Substitutions in an antibody Fv modelled against a DUF2007 domain

The target was a DUF2007 domain-containing protein from Mesoaciditogaceae, and the binder was an antibody Fv with a heavy chain (HC) and a light chain (LC). All structures were computed, and every outcome reflects a prediction model's score for the interface rather than a measurement.

Target sequence: MKEEWEVLNIFENETKAQIVKGFLNENGIEAKIRDSTVPYGGSAIFGSTGPKELLVKSEDLEEARSLINEINRE

Starting design: VH: EVQLQQSGAELVRPGASVKLSCKASGYKDTKIVFHWVKQTPVHGLEWIGAIGLDKGKPVYNQKFKGKATLTADISSTTAYMELRSLTSEDSAVYFCISKKIPSYNNYWGQGTTLTVSS VL: DIVMTQSPSSLAVSAGEKVTLSCKSSQSFNYNNLIFLLLAWYQQKPGLSPTLLIYWVNNRASGVPDRFTGSGSGTDFTLTITSVQAEDLAVYYCKQAFGQITFGGGTKLEIK

In silico complex, binder last:
Amino acid sequence: MKEEWEVLNIFENETKAQIVKGFLNENGIEAKIRDSTVPYGGSAIFGSTGPKELLVKSEDLEEARSLINEINRE
Amino acid sequence: EVQLQQSGAELVRPGASVKLSCKASGYKDTKIVFHWVKQTPVHGLEWIGAIGLDKGKPVYNQKFKGKATLTADISSTTAYMELRSLTSEDSAVYFCISKKIPSYNNYWGQGTTLTVSS
Amino acid sequence: DIVMTQSPSSLAVSAGEKVTLSCKSSQSFNYNNLIFLLLAWYQQKPGLSPTLLIYWVNNRASGVPDRFTGSGSGTDFTLTITSVQAEDLAVYYCKQAFGQITFGGGTKLEIK
Repeated sequence: MKEEWEVLNIFENETKAQIVKGFLNENGIEAKIRDSTVPYGGSAIFGSTGPKELLVKSEDLEEARSLINEINRE
Repeated sequence: EVQLQQSGAELVRPGASVKLSCKASGYKDTKIVFHWVKQTPVHGLEWIGAIGLDKGKPVYNQKFKGKATLTADISSTTAYMELRSLTSEDSAVYFCISKKIPSYNNYWGQGTTLTVSS
Repeated sequence: DIVMTQSPSSLAVSAGEKVTLSCKSSQSFNYNNLIFLLLAWYQQKPGLSPTLLIYWVNNRASGVPDRFTGSGSGTDFTLTITSVQAEDLAVYYCKQAFGQITFGGGTKLEIK
């Protein structure tokens, strides 16, 4: 059984990453955030103010993607 | 109609453990998440953690890691919370909350009163 | 981490009055899209379990009367009751899910 963490999304800042993490947590999916080593939006912003990776376990990746895609945007 | 039935009031001694239960009825599938919340007069409502019925893997509030253990039984649609090494600070009303994934609606159980007394 | 501060801690008003309850976060939630802000309001009547009133800042839960309105952004969020009724006697809690779920301390609303 594979228990590795995979990148679900990269967000421009920690605030957006934390909101999506909170949504996943409310739906029973564990998530964690780390600093991105990949430039975001064509600009390199590194460290605590830069882009963030949101990670979920490999087994949760497809469900997490489905949840994010189903977020009500009106 | 979704209904949650929590286990009855508990009176326990310091140092013991207790396991609380929350049975859901009225759901049509197993895509359900259960949350647990502690209520005291001093601290109000505190989130303990959540567990998905299907996956059975919990997410915890850091404050309650080591104190609470969340489990779930898919066949009976029941969530459990075990509290260990009880002290008087653990005396509270404990609520379970369920929701269908990813719905915004949720349902609260009636609460279970835990009293830790020597 | 994030502290949610509710004010006032209690108040008493006459039926029919407009009431505004405050929930302030210790950290700003600066977004363009409020639909992703997981801020909610709960009502707990005496002797009962809490019930959801408002989800995602300003959306009424099913069955919640129009007199309840949520609003806010940044650090400041409000629950407004435009014409308080006797049945609105309760403690009101805000909840946020920025990273980890936290509740405010509650506001007790009494009807004179």

Residues are numbered sequentially along each chain, not by an antibody convention. Binder residues carry HC or LC, and unprefixed residues belong to the target.

The starting design sat across the target helix running from Thr15 to Asn27. The light chain covered much of this helix, with LC Phe98 near its beginning and LC Leu38 against Gly22 and Phe23. At the far end, Glu26 formed a salt bridge with LC Lys95 and accepted a backbone hydrogen bond from HC His35, while Asn27 met CDR-H1 and CDR-H3. A second helical stretch offered Glu59, Asp60 and Glu63 to the lysines of CDR-H2, and Leu67 to CDR-H3. Each design was built on the best one so far, the incumbent, and compared with it.

Design 1. LC Phe98Arg replaced an aromatic residue in CDR-L3 that packed against Thr15, Gln18 and Ile19. The result was inferior by the score. The model could not place this variant with confidence, so its contacts were unknown. A flexible, charged side chain was probably a poor replacement for a flat ring lying on the nonpolar Ile19.

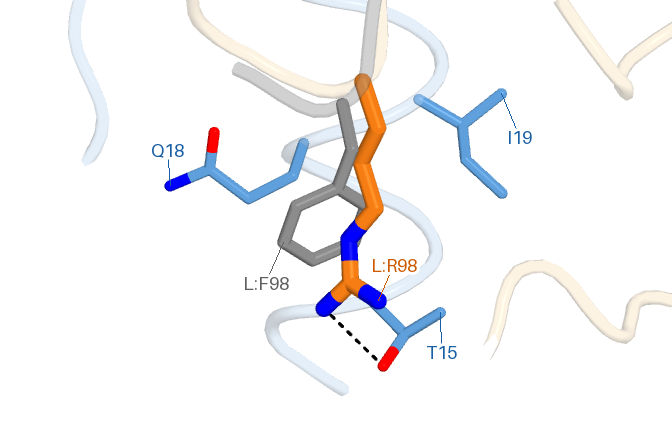
LC Phe98Arg beside Thr15, Gln18 and Ile19, with the old side chain gray, the new one orange and target residues blue. These views use one predicted model apiece and draw its polar contacts as dashes; a bond that most other predictions lack is treated as absent in the text.

Design 2. HC Ile101Thr put a smaller, more polar residue in CDR-H3, where isoleucine had touched Asn27 and Leu67. The score rated the two designs about equal, and the incumbent stayed. Threonine kept the Asn27 contact but no longer reached Leu67. HC Val33 gained packing on Gly28 and HC Pro102 on Glu70, while HC Lys99 lost its hydrogen bond to Asn27 and LC Tyr31 left Ile19. These gains and losses may have roughly cancelled.

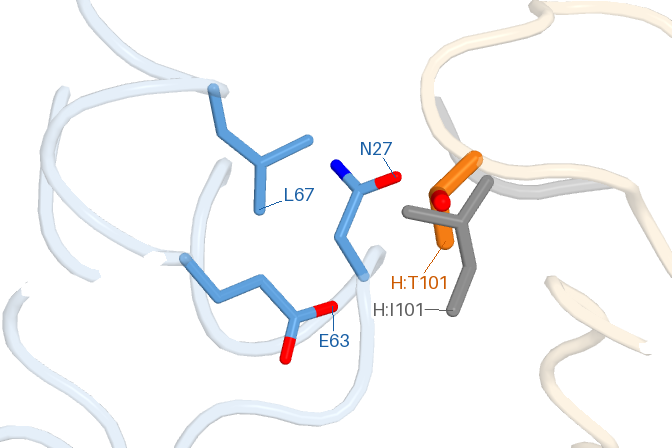
HC Ile101Thr with target Asn27, Glu63 and Leu67.

Design 3. LC Phe98Asn exchanged the ring on Thr15, Gln18 and Ile19 for a short, neutral amide. By the score this was far inferior, and no dependable binding arrangement emerged. Both polar replacements had now fallen behind, which suggested a need for nonpolar coverage. Arginine may have cost less because its long hydrocarbon stem can supply some of that coverage.

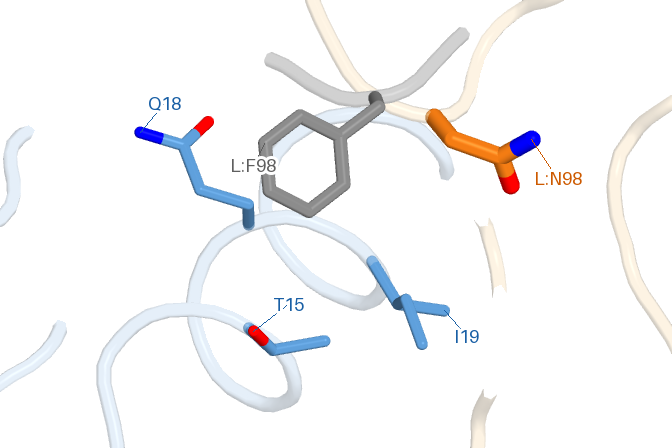
LC Phe98Asn with target Thr15, Gln18 and Ile19.

Design 4. HC Pro102Val opened up the ring of a CDR-H3 proline that rested on Leu67. The score was essentially unchanged, and the substitution was not retained. Valine packed on both Leu67 and Glu70, and its backbone made a hydrogen bond to Asn27, but the neighboring HC Ile101 lost its contact with Asn27. The position apparently accepted either compact nonpolar residue.

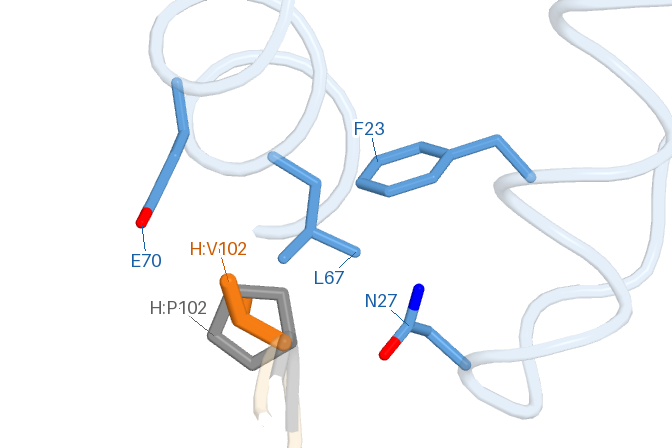
HC Pro102Val with target Phe23, Asn27, Leu67 and Glu70.

Design 5. HC Lys99Ser shortened and neutralized the CDR-H3 residue that hydrogen-bonded to Asn27. This design proved inferior by the score, and its position on the target was uncertain. Serine can also donate a hydrogen bond, but it probably could not span the distance that lysine had covered.

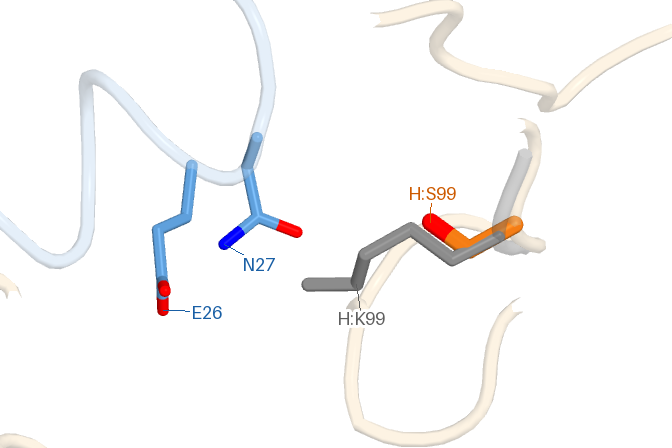
HC Lys99Ser with target Glu26 and Asn27.

Design 6. HC Val33Asn introduced an amide in CDR-H1, in place of a valine packed against Asn27. The score placed it far below the incumbent, and the model settled on no reliable complex. Although two amides can pair, they need the right geometry to repay the loss of bound water. The valine probably provided a close fit that asparagine could not reproduce, showing that a polar target residue need not call for a polar partner.

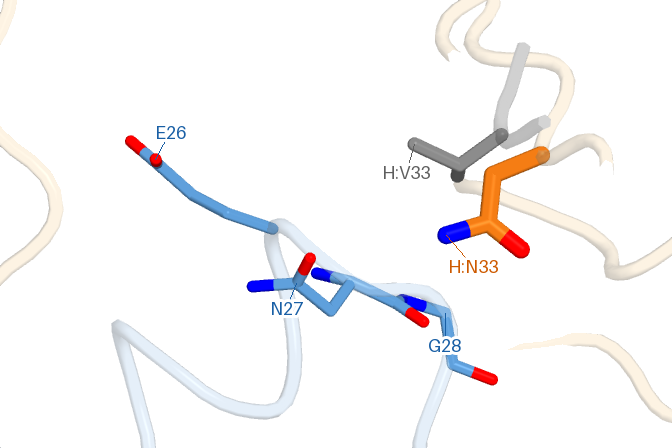
HC Val33Asn with target Glu26, Asn27 and Gly28.

Design 7. HC Lys55Asn altered a CDR-H2 lysine that formed salt bridges with Asp60 and Glu63 and a hydrogen bond to the backbone of Glu59. The variant was inferior by the score and could not be positioned confidently. Asparagine lacks both the reach and the positive charge of lysine, and either could have mattered on this acidic surface.

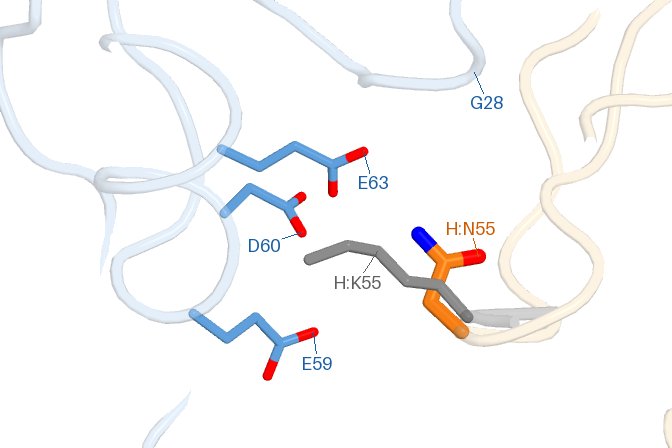
HC Lys55Asn with target Gly28, Glu59, Asp60 and Glu63.

Design 8. LC Leu37Asp placed a carboxylate in CDR-L1, where leucine only grazed Ile19. The score judged it inferior, and the modelled arrangement was too uncertain to interpret. So slight a contact hardly explained the loss. A charge may have been unwelcome beside Ile19, or the leucine may have helped to shape its own loop.

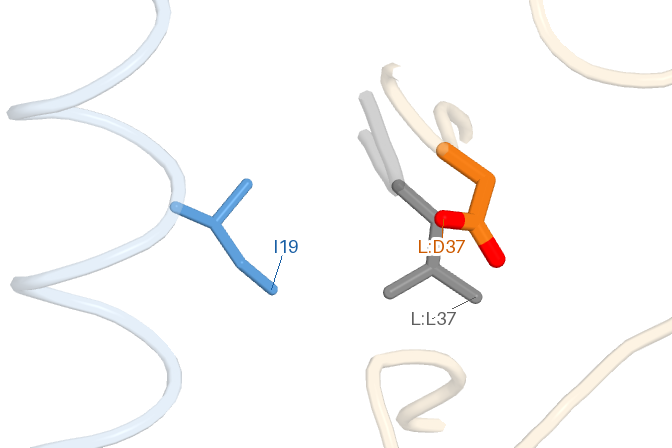
LC Leu37Asp with target Ile19.

Design 9. LC Asn32Ser changed a CDR-L1 residue that had no consistent contact with the target. This design was superior by the score and became the incumbent. Serine made no lasting contact either, and LC Tyr31 lost its packing on Lys16, as did LC Phe36 on Ile71. The contacts did not account for the improvement, though an indirect effect on the loop's conformation was possible.

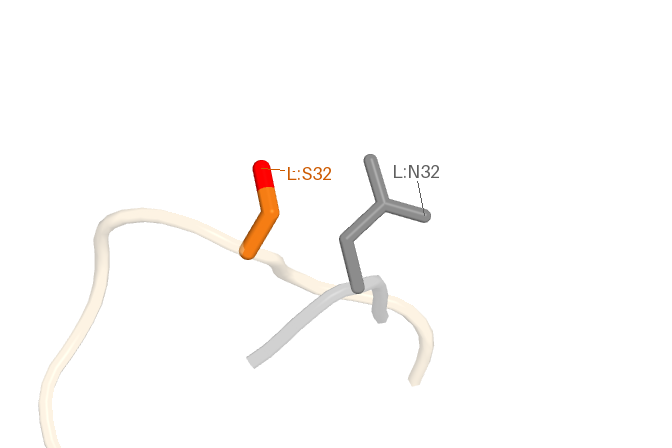
LC Asn32Ser, with no target residue near enough to be drawn.

Design 10. HC Lys28Thr removed a positive charge from a CDR-H1 position that did not regularly touch the target. The design came out level with the incumbent by the score and was not carried forward. Threonine likewise stayed clear of the target, so the charge here was probably too remote to matter.

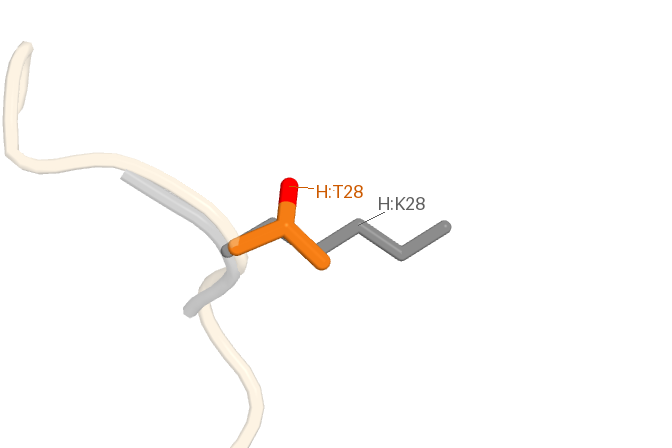
HC Lys28Thr, with no target residue close enough to appear.

Design 11. LC Ile101Pro replaced a CDR-L3 isoleucine that packed against Glu26. It was far inferior by the score, and no trustworthy placement was found. Proline restricts the backbone and lacks an amide hydrogen, so besides altering the Glu26 contact it may have distorted the loop. That loop also carried LC Phe98 and LC Gly99, whose backbone hydrogen-bonded to Gln18 and Asn25.

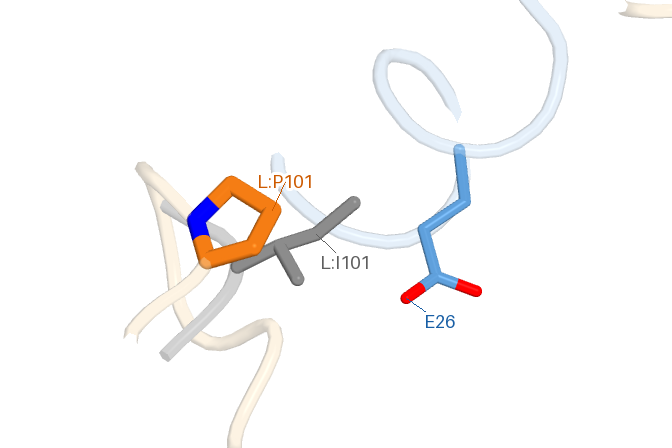
LC Ile101Pro with target Glu26.

Design 12. HC Lys99Arg kept the positive charge but enlarged the group that hydrogen-bonded to Asn27. The score found it far inferior. Arginine merely brushed Glu26 and Asn27, and the hydrogen bond was gone. HC Ile101 came away from Asn27 and HC Pro102 from Leu67, although HC Val33 gained a contact with Gly28 and LC Trp56 with Ile71. The broad guanidinium group probably unsettled CDR-H3. Taken with the serine variant, this suggested a site suited to the length and slender shape of lysine, where charge alone was insufficient.

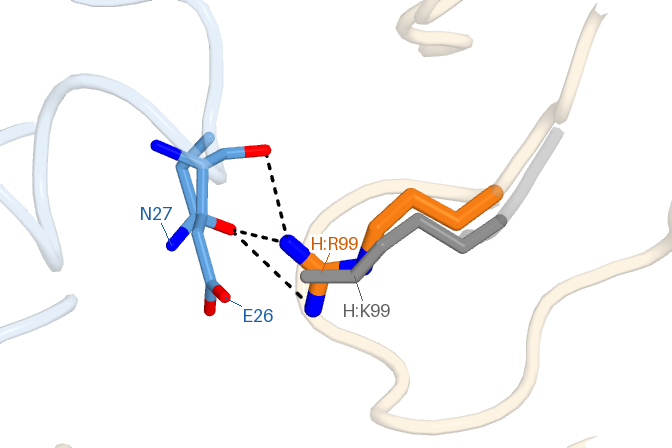
HC Lys99Arg with target Glu26 and Asn27.

Design 13. LC Ala97His enlarged a CDR-L3 residue that lay against Gly22 and Glu26. The score showed no clear difference, so alanine remained. Histidine still packed on Gly22 but traded Glu26 for Phe23. Because glycine has no side chain, the helix surface may have had room for the ring, which exchanged one contact for another without evident benefit.

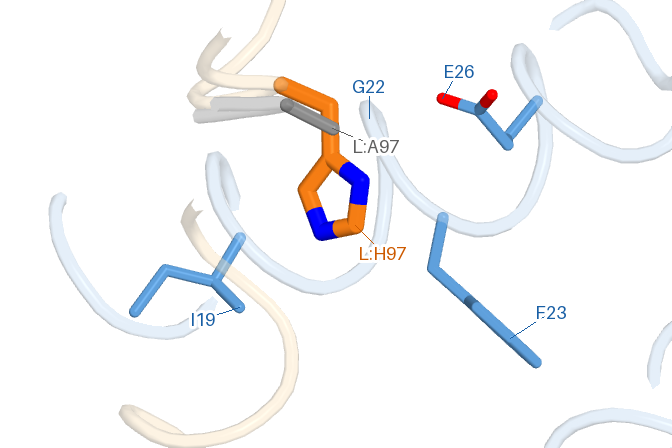
LC Ala97His with target Ile19, Gly22, Phe23 and Glu26.

Design 14. HC Asp54His replaced an acidic CDR-H2 residue that made no stable contact with the target. The score ranked this design superior, and it took over as the incumbent, retaining LC Asn32Ser. Histidine formed a hydrogen bond to Glu63. The substitution both supplied a donor and removed a negative charge near the target's acidic patch, and either effect could have contributed.

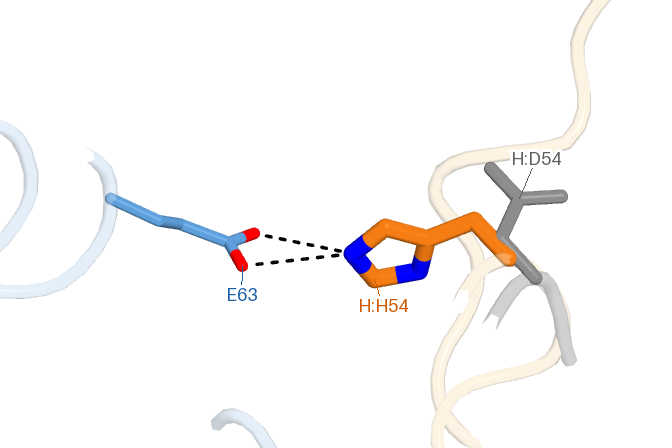
HC Asp54His with target Glu63.

Design 15. HC Gly52Arg added a long, basic side chain to CDR-H2, where glycine had made no persistent contact. It was superior by the score and was carried forward in the new incumbent. Arginine packed along Gly28 and Ile29, hydrogen-bonded to the Gly28 backbone, and formed salt bridges with Asp60 and Glu63. HC Lys55 gave up its salt bridge to Glu63 and recovered the hydrogen bond to the Glu59 backbone seen in the starting design. The arginine appeared to fill unused space, laying its stem against the target loop and bringing its charge to the carboxylates.

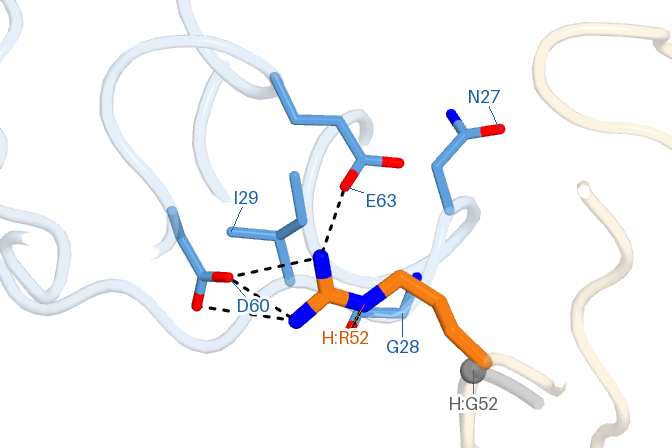
HC Gly52Arg with target Asn27, Gly28, Ile29, Asp60 and Glu63.

Design 16. HC Lys55Leu put a nonpolar residue in place of the lysine, whose contact was now the hydrogen bond to the Glu59 backbone. The design was inferior by the score, and lysine was kept. Leucine made only a glancing contact with Asp60 and could not donate a side-chain hydrogen bond. As with asparagine earlier, the result pointed to a preference for a long, positively charged donor, even with HC Arg52 now pairing with the nearby acids.

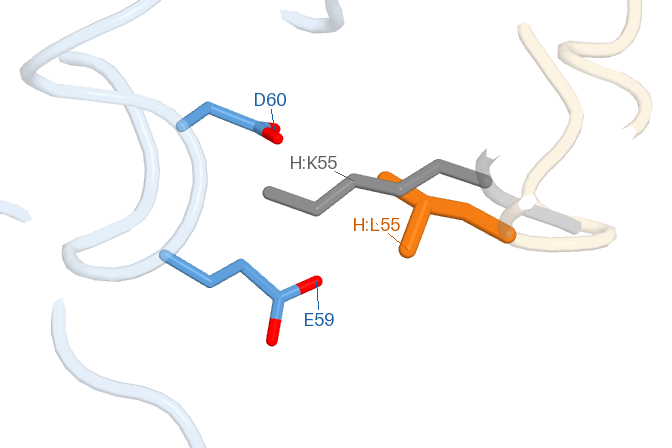
HC Lys55Leu with target Glu59 and Asp60.

The best design overall was design 15, which combined LC Asn32Ser, HC Asp54His and HC Gly52Arg. It was far superior to the starting design by the score, although its predicted interface was only moderately confident.

Final design: VH: EVQLQQSGAELVRPGASVKLSCKASGYKDTKIVFHWVKQTPVHGLEWIGAIRLHKGKPVYNQKFKGKATLTADISSTTAYMELRSLTSEDSAVYFCISKKIPSYNNYWGQGTTLTVSS VL: DIVMTQSPSSLAVSAGEKVTLSCKSSQSFNYSNLIFLLLAWYQQKPGLSPTLLIYWVNNRASGVPDRFTGSGSGTDFTLTITSVQAEDLAVYYCKQAFGQITFGGGTKLEIK

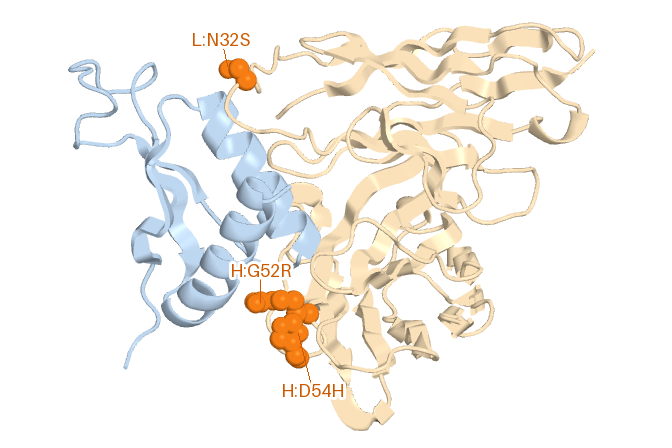
The final complex, with the target pale blue, the binder pale orange and side chains that differ from the start as orange spheres.

For this target, the predictions favored basic and hydrogen-bonding side chains facing the acidic patch of Glu59, Asp60 and Glu63. HC Arg52, HC His54 and HC Lys55 served this role, while aspartate at HC 54 and asparagine or leucine at HC 55 did less well. Around Ile19 they favored nonpolar coverage, with phenylalanine at LC 98 and leucine at LC 37, and disfavored the polar or charged replacements tried.

Near Glu26 and Asn27, shape appeared as important as chemistry. The preferred residues were valine at HC 33, lysine rather than serine or arginine at HC 99, and isoleucine rather than proline at LC 101. HC His35, LC Lys95 and LC Gly99 made polar contacts with the same helix in both the starting and final models, but were never varied. HC 28, HC 101, HC 102 and LC 97 each tolerated the one alternative tried, and serine was favored at LC 32 for reasons the contacts left open. Overall, the predictions favored preserving the close fit along the first helix while extending donors and positive charge toward the acidic patch.